Designing a minibinder against a DUF5335 family protein

An exposed β-strand offers backbone hydrogen bonds that almost any sequence could make. The chemical problem is choosing side chains to suit its surroundings, which here mix hydrophobic, hydroxyl-bearing and charged groups. The target is a DUF5335 family protein from an Ignavibacteria bacterium, and the binder has 94 residues. All structures and binding effects described here are computed, not measured.

Target sequence: MTRQVIPENEWIVFFHNFTKANRDKIVTIEVFNDQKEKIDEVTNLPLKEVNISNTDKENSIAQVIAGLTSSVSHFIDKTREIVLEKTDNDNPRTLYINSETGRGAIVHFHSLSE

Starting binder: SLERSIELFLLTGGRRYHIRLRPGEPVEIEALDAPAPAELPSPDRAVLRRPDATVTARRDGDHLVVDITRADGSRTELTLDSNDPAAQRATLRL

In silico complex, binder last:
């Protein structure tokens, strides 16, 4: 398993490519508040898109969208850090989106081992 | 134009909400665990405010859009499509 911190100047391109490569994969999304307590969880939905609008960290808003025809969007403002963990097979395992304030989202990718 | 009803039972933040959009009728939000009045700024928009979160439901064409904005500023948005059979009576836990 490898861990990769995505440089800020690469966030927009990273999310564009990540969405293209991973759309429709089944995910579970956990959302955390400023005290790092889980406030929402969405399970077993296909990933639709991850994106970020970004001129700098203070104005950035990351968005994670899951679903098909109906969808759920989570917004993380003031994104500070994006981390990708991959399996030994170079598949995504976990995507972390962390804000300045402690808010964040964790996107867990479900294994298709069977 | 909306041709089918959308009905959503939403569990988020430990609270239960019932949200409904029927053809030709105003959008509705009801807090199921503790009564709180919804504000109805228009037939297409209902707002239910609580100390920990504000839930807004609005009609957008054939879609019901539900926004959950929390006291810490975090935001979740649901989009339910009336042409999706699952949206006619949905239960969603966040």
């Amino acid at each position: 398993m490898t861990r990769q911190v995505i440089p800020e100047n690469e966030w927009i391109v990273f999310f564009h490519n990540f969405t293209k490569a991973n759309r429709d994969k089944i995910v579970t999304i956990e959302v955390f508040n400023d005290q790092k307590e889980k406030i929402d969880e969405v399970t077993n939905l296909p990933l639709k898109e991850v994106n970020i609008s970004n001129t700098d960290k203070e104005n950035s808003i990351a968005q994670v969208i899951a679903g098909l025809t109906s969808s759920v969007s989570h917004f993380i403002d003031k994104t500070r850090e994006i981390v990708l963990e991959k399996t030994d097979n170079d598949n995504p395992r976990t995507l972390y989106i962390n804000s300045e304030t402690g808010r964040g989202a964790i996107v867990h990718f479900h294994s298709l081992s069977e | 134009s909306l041709e089918r009803s959308i009905e959503l039972f939403l569990l988020t933040g430990g609270r239960r909400y019932h949200i409904r959009l029927r053809p030709g009728e105003p959008v509705e939000i009801e807090a199921l665990d503790a009564p709180a009045p919804a504000e109805l700024p228009s037939p297409d928009r209902a707002v239910l405010r609580r100390p920990d979160a504000t839930v807004t439901a609005r009609r957008d064409g054939d879609h019901l859009v539900v926004d959950i904005t929390r006291a810490d500023g975090s935001r979740t948005e649901l989009t339910l499509d009336s042409n999706d059979p699952a949206a006619q009576r949905a239960t969603l836990r966040l």

At the start, the backbones of binder Arg75, Glu77 and Thr79 pair with those of target Phe75, Ser73 and Ser71. Each trial mutates the reference, meaning the best design so far, and is compared with it. Residues belong to the binder unless assigned to the target.

1. Glu77 makes a backbone hydrogen bond with target Ser73. Would the Glu77Arg variant bind more weakly than the reference, or more strongly? Prediction: Much more strongly, most likely. Arg77 keeps that bond and lies against target Phe75, probably because its long, cationic side chain suits an aromatic ring. This variant becomes the reference.

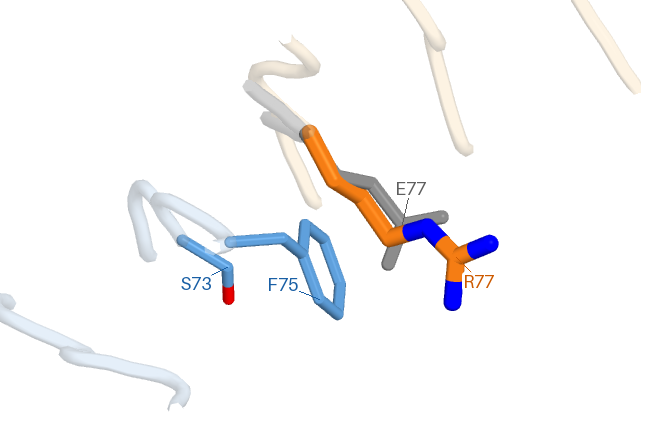
Glu77Arg beside target Ser73 and Phe75, with the old side chain gray, the new one orange and target residues blue. The close-ups each come from a single predicted structure, whose polar contacts are dashed; the text follows the consensus of the predictions, so the two can differ.

2. Ser74 only grazes target Ile39 and Arg103. With Ser74Tyr, does the binder become less sticky? Prediction: No, it becomes stickier. Tyr74 nestles against target Val31, Ile39, Asp40 and Arg103 and hydrogen-bonds to target Asp40 and His74. Nearby, Asp72 gains a salt bridge to target Arg103, while Arg70 loses one to target Asp40. The ring seems to fill an empty space while its hydroxyl reaches polar partners. Tyr74 is carried forward.

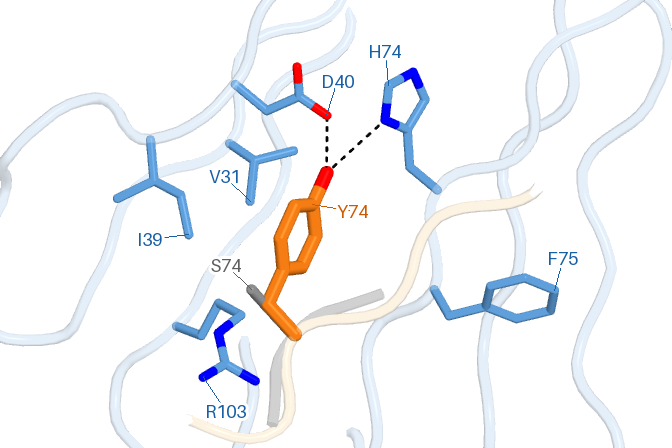
Ser74Tyr among target Val31, Ile39, Asp40, His74 and Arg103.

3. Tyr74 now spans the patch around target Ile39 and Asp40. True or false: Tyr74Glu would favor binding. Prediction: False; it would strongly disfavor binding. Glu74 retains contact only with target Ile39. Losing the ring and bringing an acid toward target Asp40 probably both hurt.

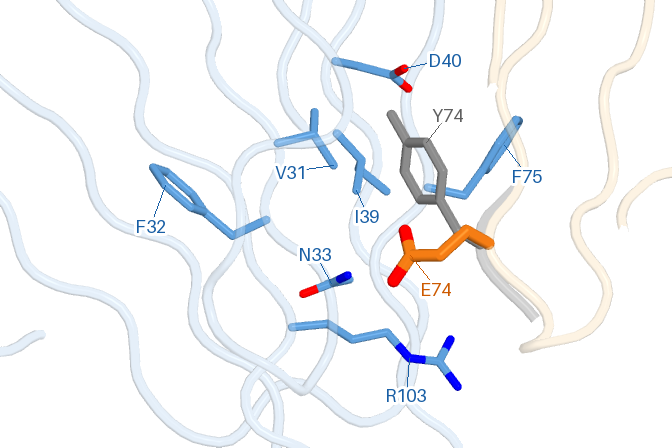
Tyr74Glu with target Val31, Ile39, Asp40 and Arg103.

4. Tyr74 covers that same patch, and Arg77 rests on target Phe75. Is it true that Tyr74Ser with Arg77His would leave binding unaffected? Prediction: No, binding would drop sharply. No reliable bound arrangement emerges, so contacts cannot be read. Giving up the tyrosine plausibly contributes, but the histidine's share is unknown.

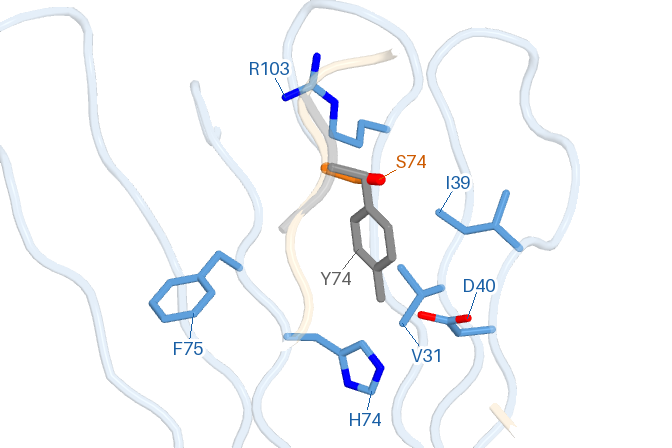
Tyr74Ser with target Val31, Ile39, Asp40 and His74.

5. Neither Leu11 nor Ala46 consistently touches the target. Would Leu11Gln with Ala46Val make binding weaker or stronger? Prediction: Stronger, most likely. The new residues make no lasting contact either. Elsewhere, Arg70 regains its salt bridge to target Asp40, and Leu78 slips off target Val72. These shifts do not clearly explain the gain, and neither mutation can be credited alone. Both join the reference.

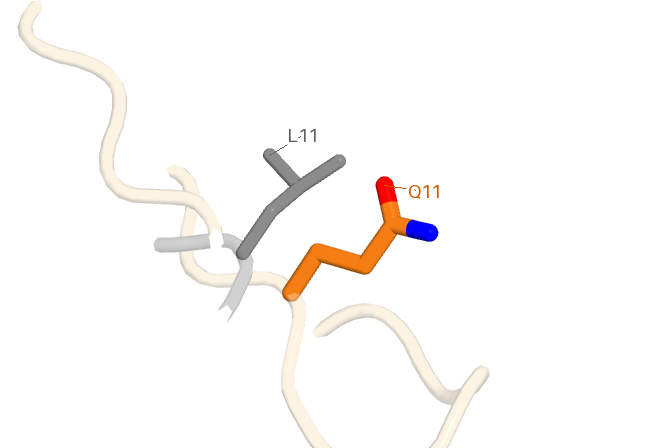
Leu11Gln, with no target residue near enough to draw.

6. Arg77 pairs with target Ser73 and leans on target Phe75. Does Arg77Phe make the binder less sticky? Prediction: Yes, far less sticky. The binder can no longer be placed with confidence. An aromatic ring apparently cannot replace arginine's charge and flexible reach.

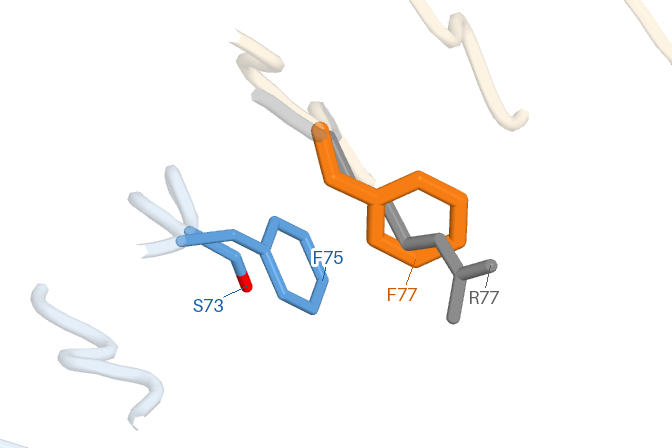
Arg77Phe beside target Ser73 and Phe75.

7. Asp81 touches target Thr69 and makes a backbone hydrogen bond to target Ser70. True or false: Asp81Asn would favor binding. Prediction: False; it would disfavor binding. Asn81 keeps both contacts, although Arg70 loses its salt bridge to target Asp40. Since the two side chains are similar in shape, the negative charge may be what matters.

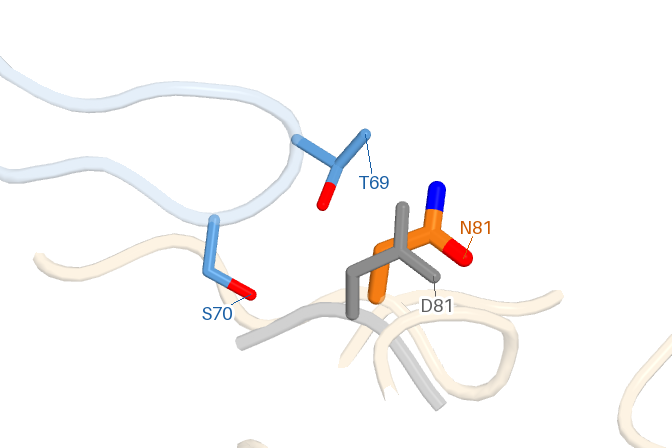
Asp81Asn beside target Thr69 and Ser70.

8. Asp72 holds target Arg103 by a backbone hydrogen bond and a salt bridge, while Arg77 meets target Ser73 and Phe75. Is it true that Asp72Glu with Arg77His would leave binding unaffected? Prediction: No, binding would drop steeply. His77 preserves arginine's contacts, but Glu72 leaves target Arg103 and sits near the like-charged target Asp34. Tyr74 also loses target Val31 and Asp40. A displaced loop may be responsible, though neither mutation is isolated.

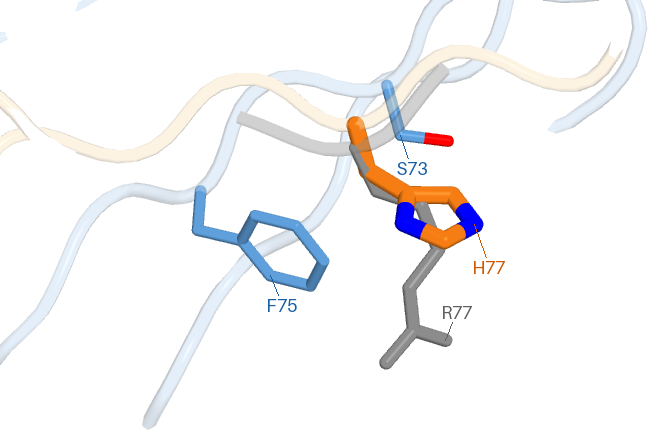
Arg77His beside target Ser73 and Phe75.

9. Leu80 merely brushes target Ser70. Would the Leu80Asn variant bind more weakly or more strongly? Prediction: Much more weakly, most likely. Asn80 hardly meets the target, and Asp81 and Asp84 lose their hold on the target's Thr69–Ser70 loop. Leucine may support the binder's own structure, positioning these neighbors.

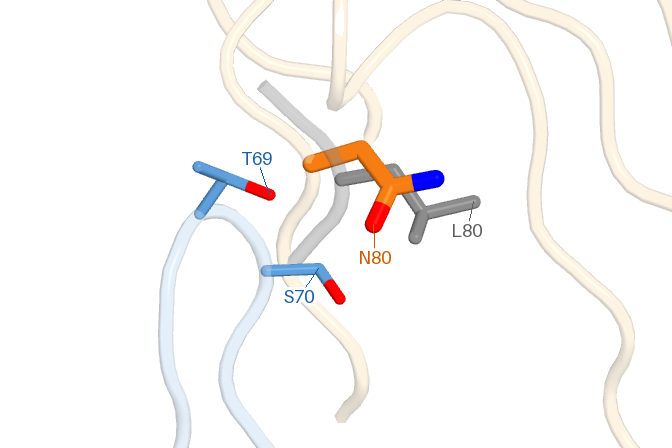
Leu80Asn near target Thr69 and Ser70.

10. Leu80Ala puts a small nonpolar residue at the same glancing contact with target Ser70. Does the binder become less sticky? Prediction: Yes, much less sticky. The contacts are unchanged and do not explain the loss. Together with the asparagine result, this suggests a need for hydrophobic bulk within the binder.

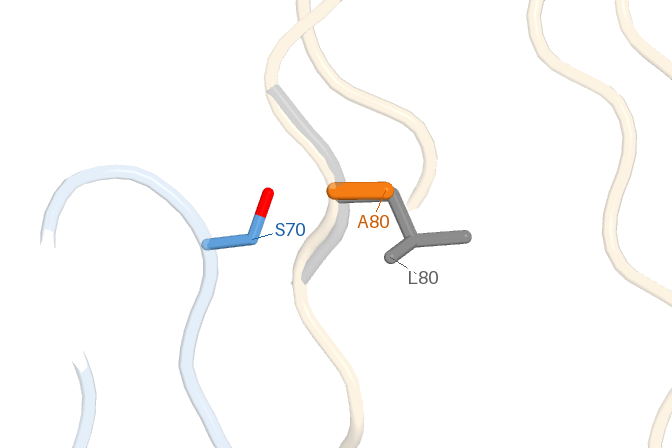
Leu80Ala near target Ser70.

11. Thr76 lightly touches target Asp40, Ser73, His74 and Phe75, and Leu80 skims target Ser70. True or false: Thr76Glu with Leu80Gln would favor binding. Prediction: False; the pair would strongly disfavor binding. Glu76 rests against target His74 but approaches target Asp40, while Gln80 remains peripheral. Charge repulsion, loss of the leucine or both could be responsible.

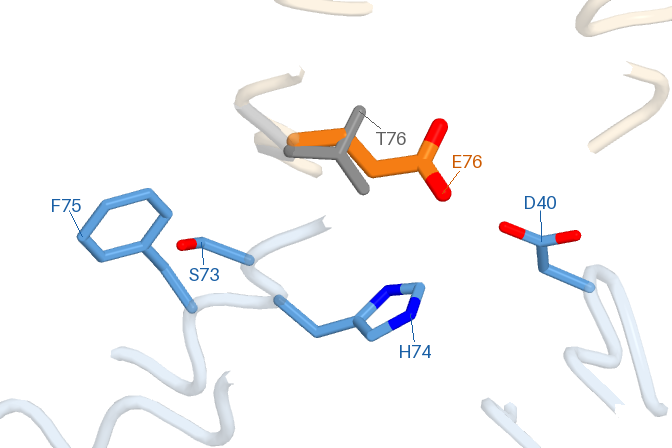
Thr76Glu among target Asp40, Ser73, His74 and Phe75.

12. Asp84, in a loop, touches and hydrogen-bonds to target Ser70. Is it true that Asp84Glu would leave binding unaffected? Prediction: Yes, essentially unaffected. Glu84 hydrogen-bonds to target Thr69 and Ser70, including their backbone. The cost of ordering a longer side chain may cancel the added bonds. The reference keeps Asp84.

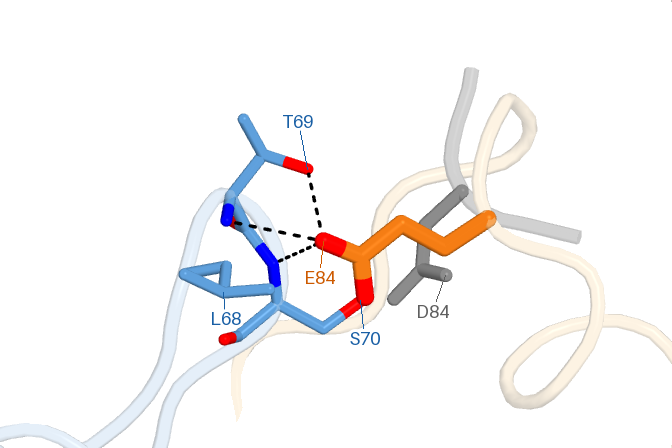
Asp84Glu beside target Leu68, Thr69 and Ser70.

13. Gly73 scarcely reaches target Asp77 and Arg103. Would Gly73Ser make binding weaker or stronger? Prediction: Weaker, most likely. Ser73 adds no contact, and Arg70 loses its salt bridge to target Asp40. Here, where a loop enters the pairing strand, the backbone may need a conformation that glycine adopts most easily.

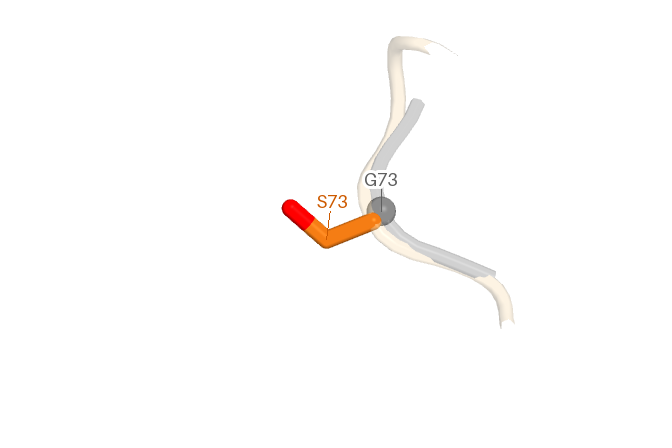
Gly73Ser, with no target residue close enough to be shown.

14. Asp84 is hydrogen-bonded to target Ser70. With Asp84Lys, does the binder become less sticky? Prediction: Yes, far less sticky. Lys84 only grazes target Thr69, and Asp81 also loses its contacts with that target loop. The loop seems to prefer a hydrogen-bond acceptor here, which either acid supplies and lysine's side chain cannot.

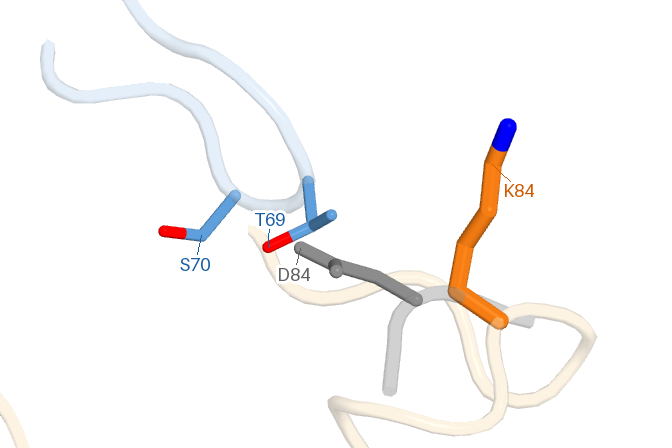
Asp84Lys near target Thr69 and Ser70.

15. Tyr74 still contacts target Val31, Ile39, Asp40, His74 and Arg103. True or false: with Gln11 and Val46 now present, Tyr74Glu would favor binding. Prediction: False; it would again strongly disfavor binding. Glu74 touches target Ile39 and lies close to target Asp40, which probably repels it. Asp72 also loses its salt bridge to target Arg103.

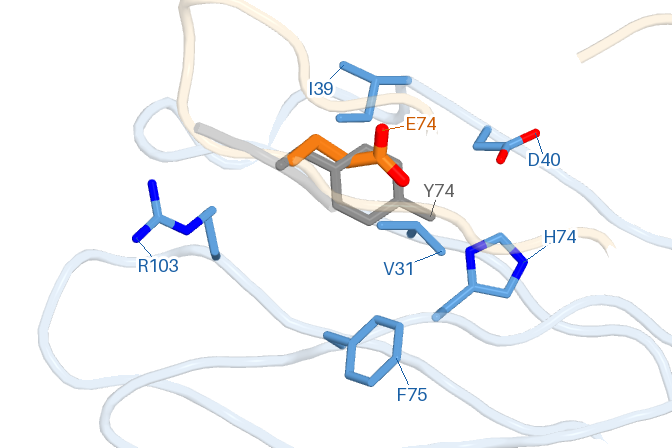
Tyr74Glu among target Val31, Ile39, Asp40, His74 and Arg103.

16. Asp81 lies against target Thr69 and bonds to target Ser70. Is it true that Asp81Leu would leave binding unaffected? Prediction: No, binding would fall a long way. Leu81 keeps both contacts, but Arg70 lets go of target Ile39 and Asp40. Local contacts offer no explanation, though the milder loss with asparagine suggests that polarity helps as well as charge.

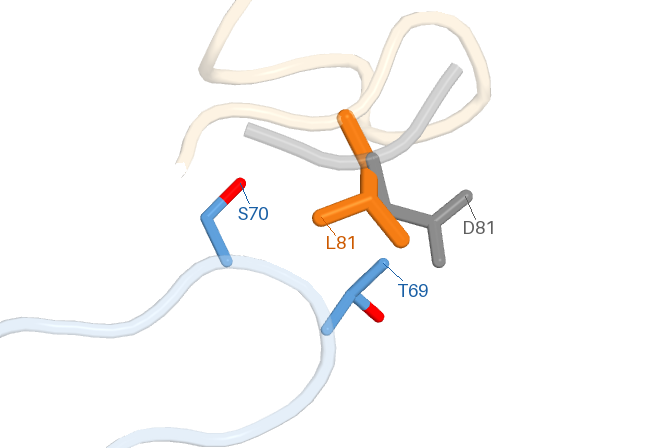
Asp81Leu beside target Thr69 and Ser70.

17. Tyr74 combines packing around target Ile39 with hydrogen bonds to target Asp40 and His74. Would the Tyr74Leu variant bind more weakly or more strongly? Prediction: More weakly, most likely. Leu74 touches target Ile39 and Asp40 but makes neither bond and misses target Val31 and Arg103. Hydrophobic bulk appears to do only part of tyrosine's job.

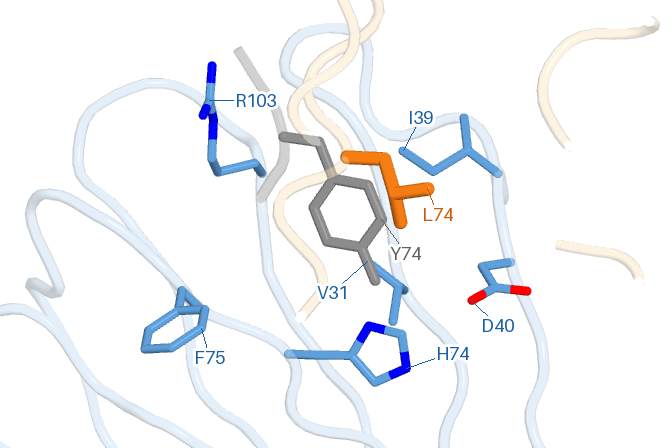
Tyr74Leu among target Val31, Ile39, Asp40, His74 and Arg103.

18. Leu78 and Leu80 just brush target Ser71 and Ser70, respectively. Does Leu78Asn with Leu80Tyr make the binder less sticky? Prediction: Yes, less sticky. Asn78 meets target Val72, Tyr80 stays marginal, and Arg70 and Asp72 lose their salt bridges to the target. Tyrosine's bulk might partly replace Leu80, but the two effects cannot be separated.

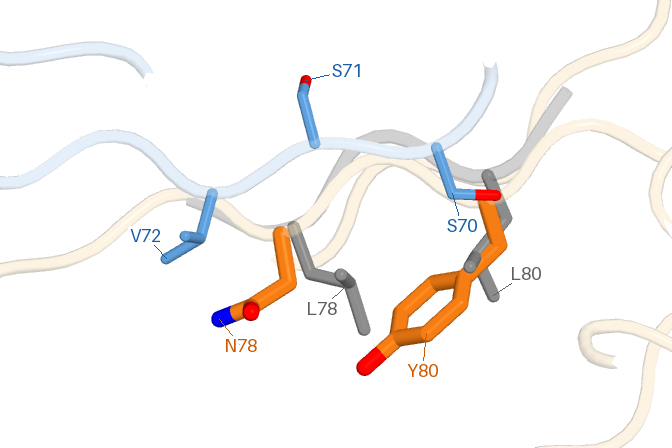
Leu78Asn and Leu80Tyr beside target Ser70, Ser71 and Val72.

19. Gly73 makes only faint contact with target Asp77 and Arg103. True or false: Gly73Ile would favor binding. Prediction: False; it would strongly disfavor binding. Ile73 presses on target Arg103, while Asp72 loses both its bonds to that residue and Tyr74 leaves target Val31. A branched side chain probably distorts this turn more than serine does.

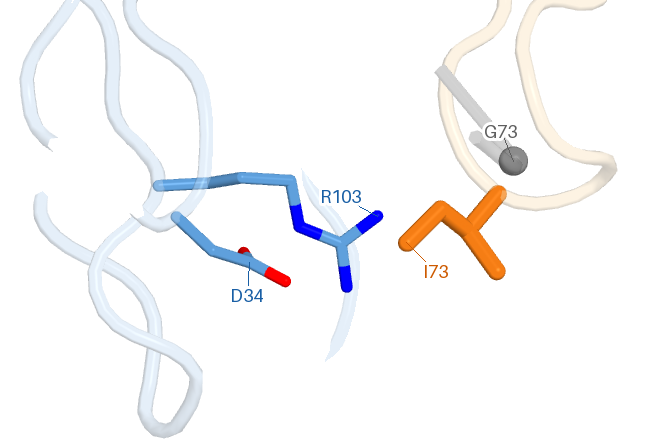
Gly73Ile near target Asp34 and Arg103.

The best design comes from trial 5 and carries Leu11Gln, Ala46Val, Ser74Tyr and Glu77Arg. It is predicted to bind far better than the start, with a confidently modelled interface.

Final binder: SLERSIELFLQTGGRRYHIRLRPGEPVEIEALDAPAPAELPSPDRVVLRRPDATVTARRDGDHLVVDITRADGYRTRLTLDSNDPAAQRATLRL

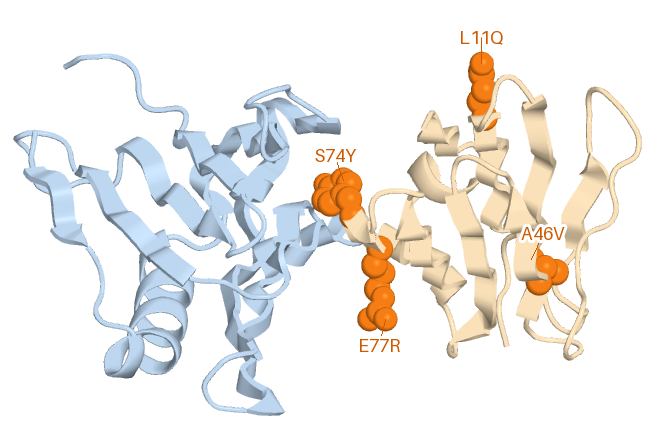
The final complex, with the target pale blue, the binder pale orange and the side chains that differ from the start as orange spheres.

The predictions favor a strand paired with the target through binder positions 75, 77 and 79. Along it, they favor tyrosine at 74, for packing and hydrogen bonding around target Ile39 and Asp40, and arginine at 77 against target Phe75. At one end, Arg70, Asp72 and Arg75 form salt bridges with target Asp40, Arg103 and Asp77, respectively. At the other, aspartate at 81 and either acid at 84 suit the target's Thr69–Ser70 loop. Gly73, Leu80 and the Gln11–Val46 pair are favored despite little or no direct contact.

The predictions disfavor an acid at binder position 74, phenylalanine at 77, a side chain at 73, small or polar residues at 80, neutral residues at 81 and lysine at 84. Added contacts alone do not ensure better predicted binding, especially when they displace those of a neighbor.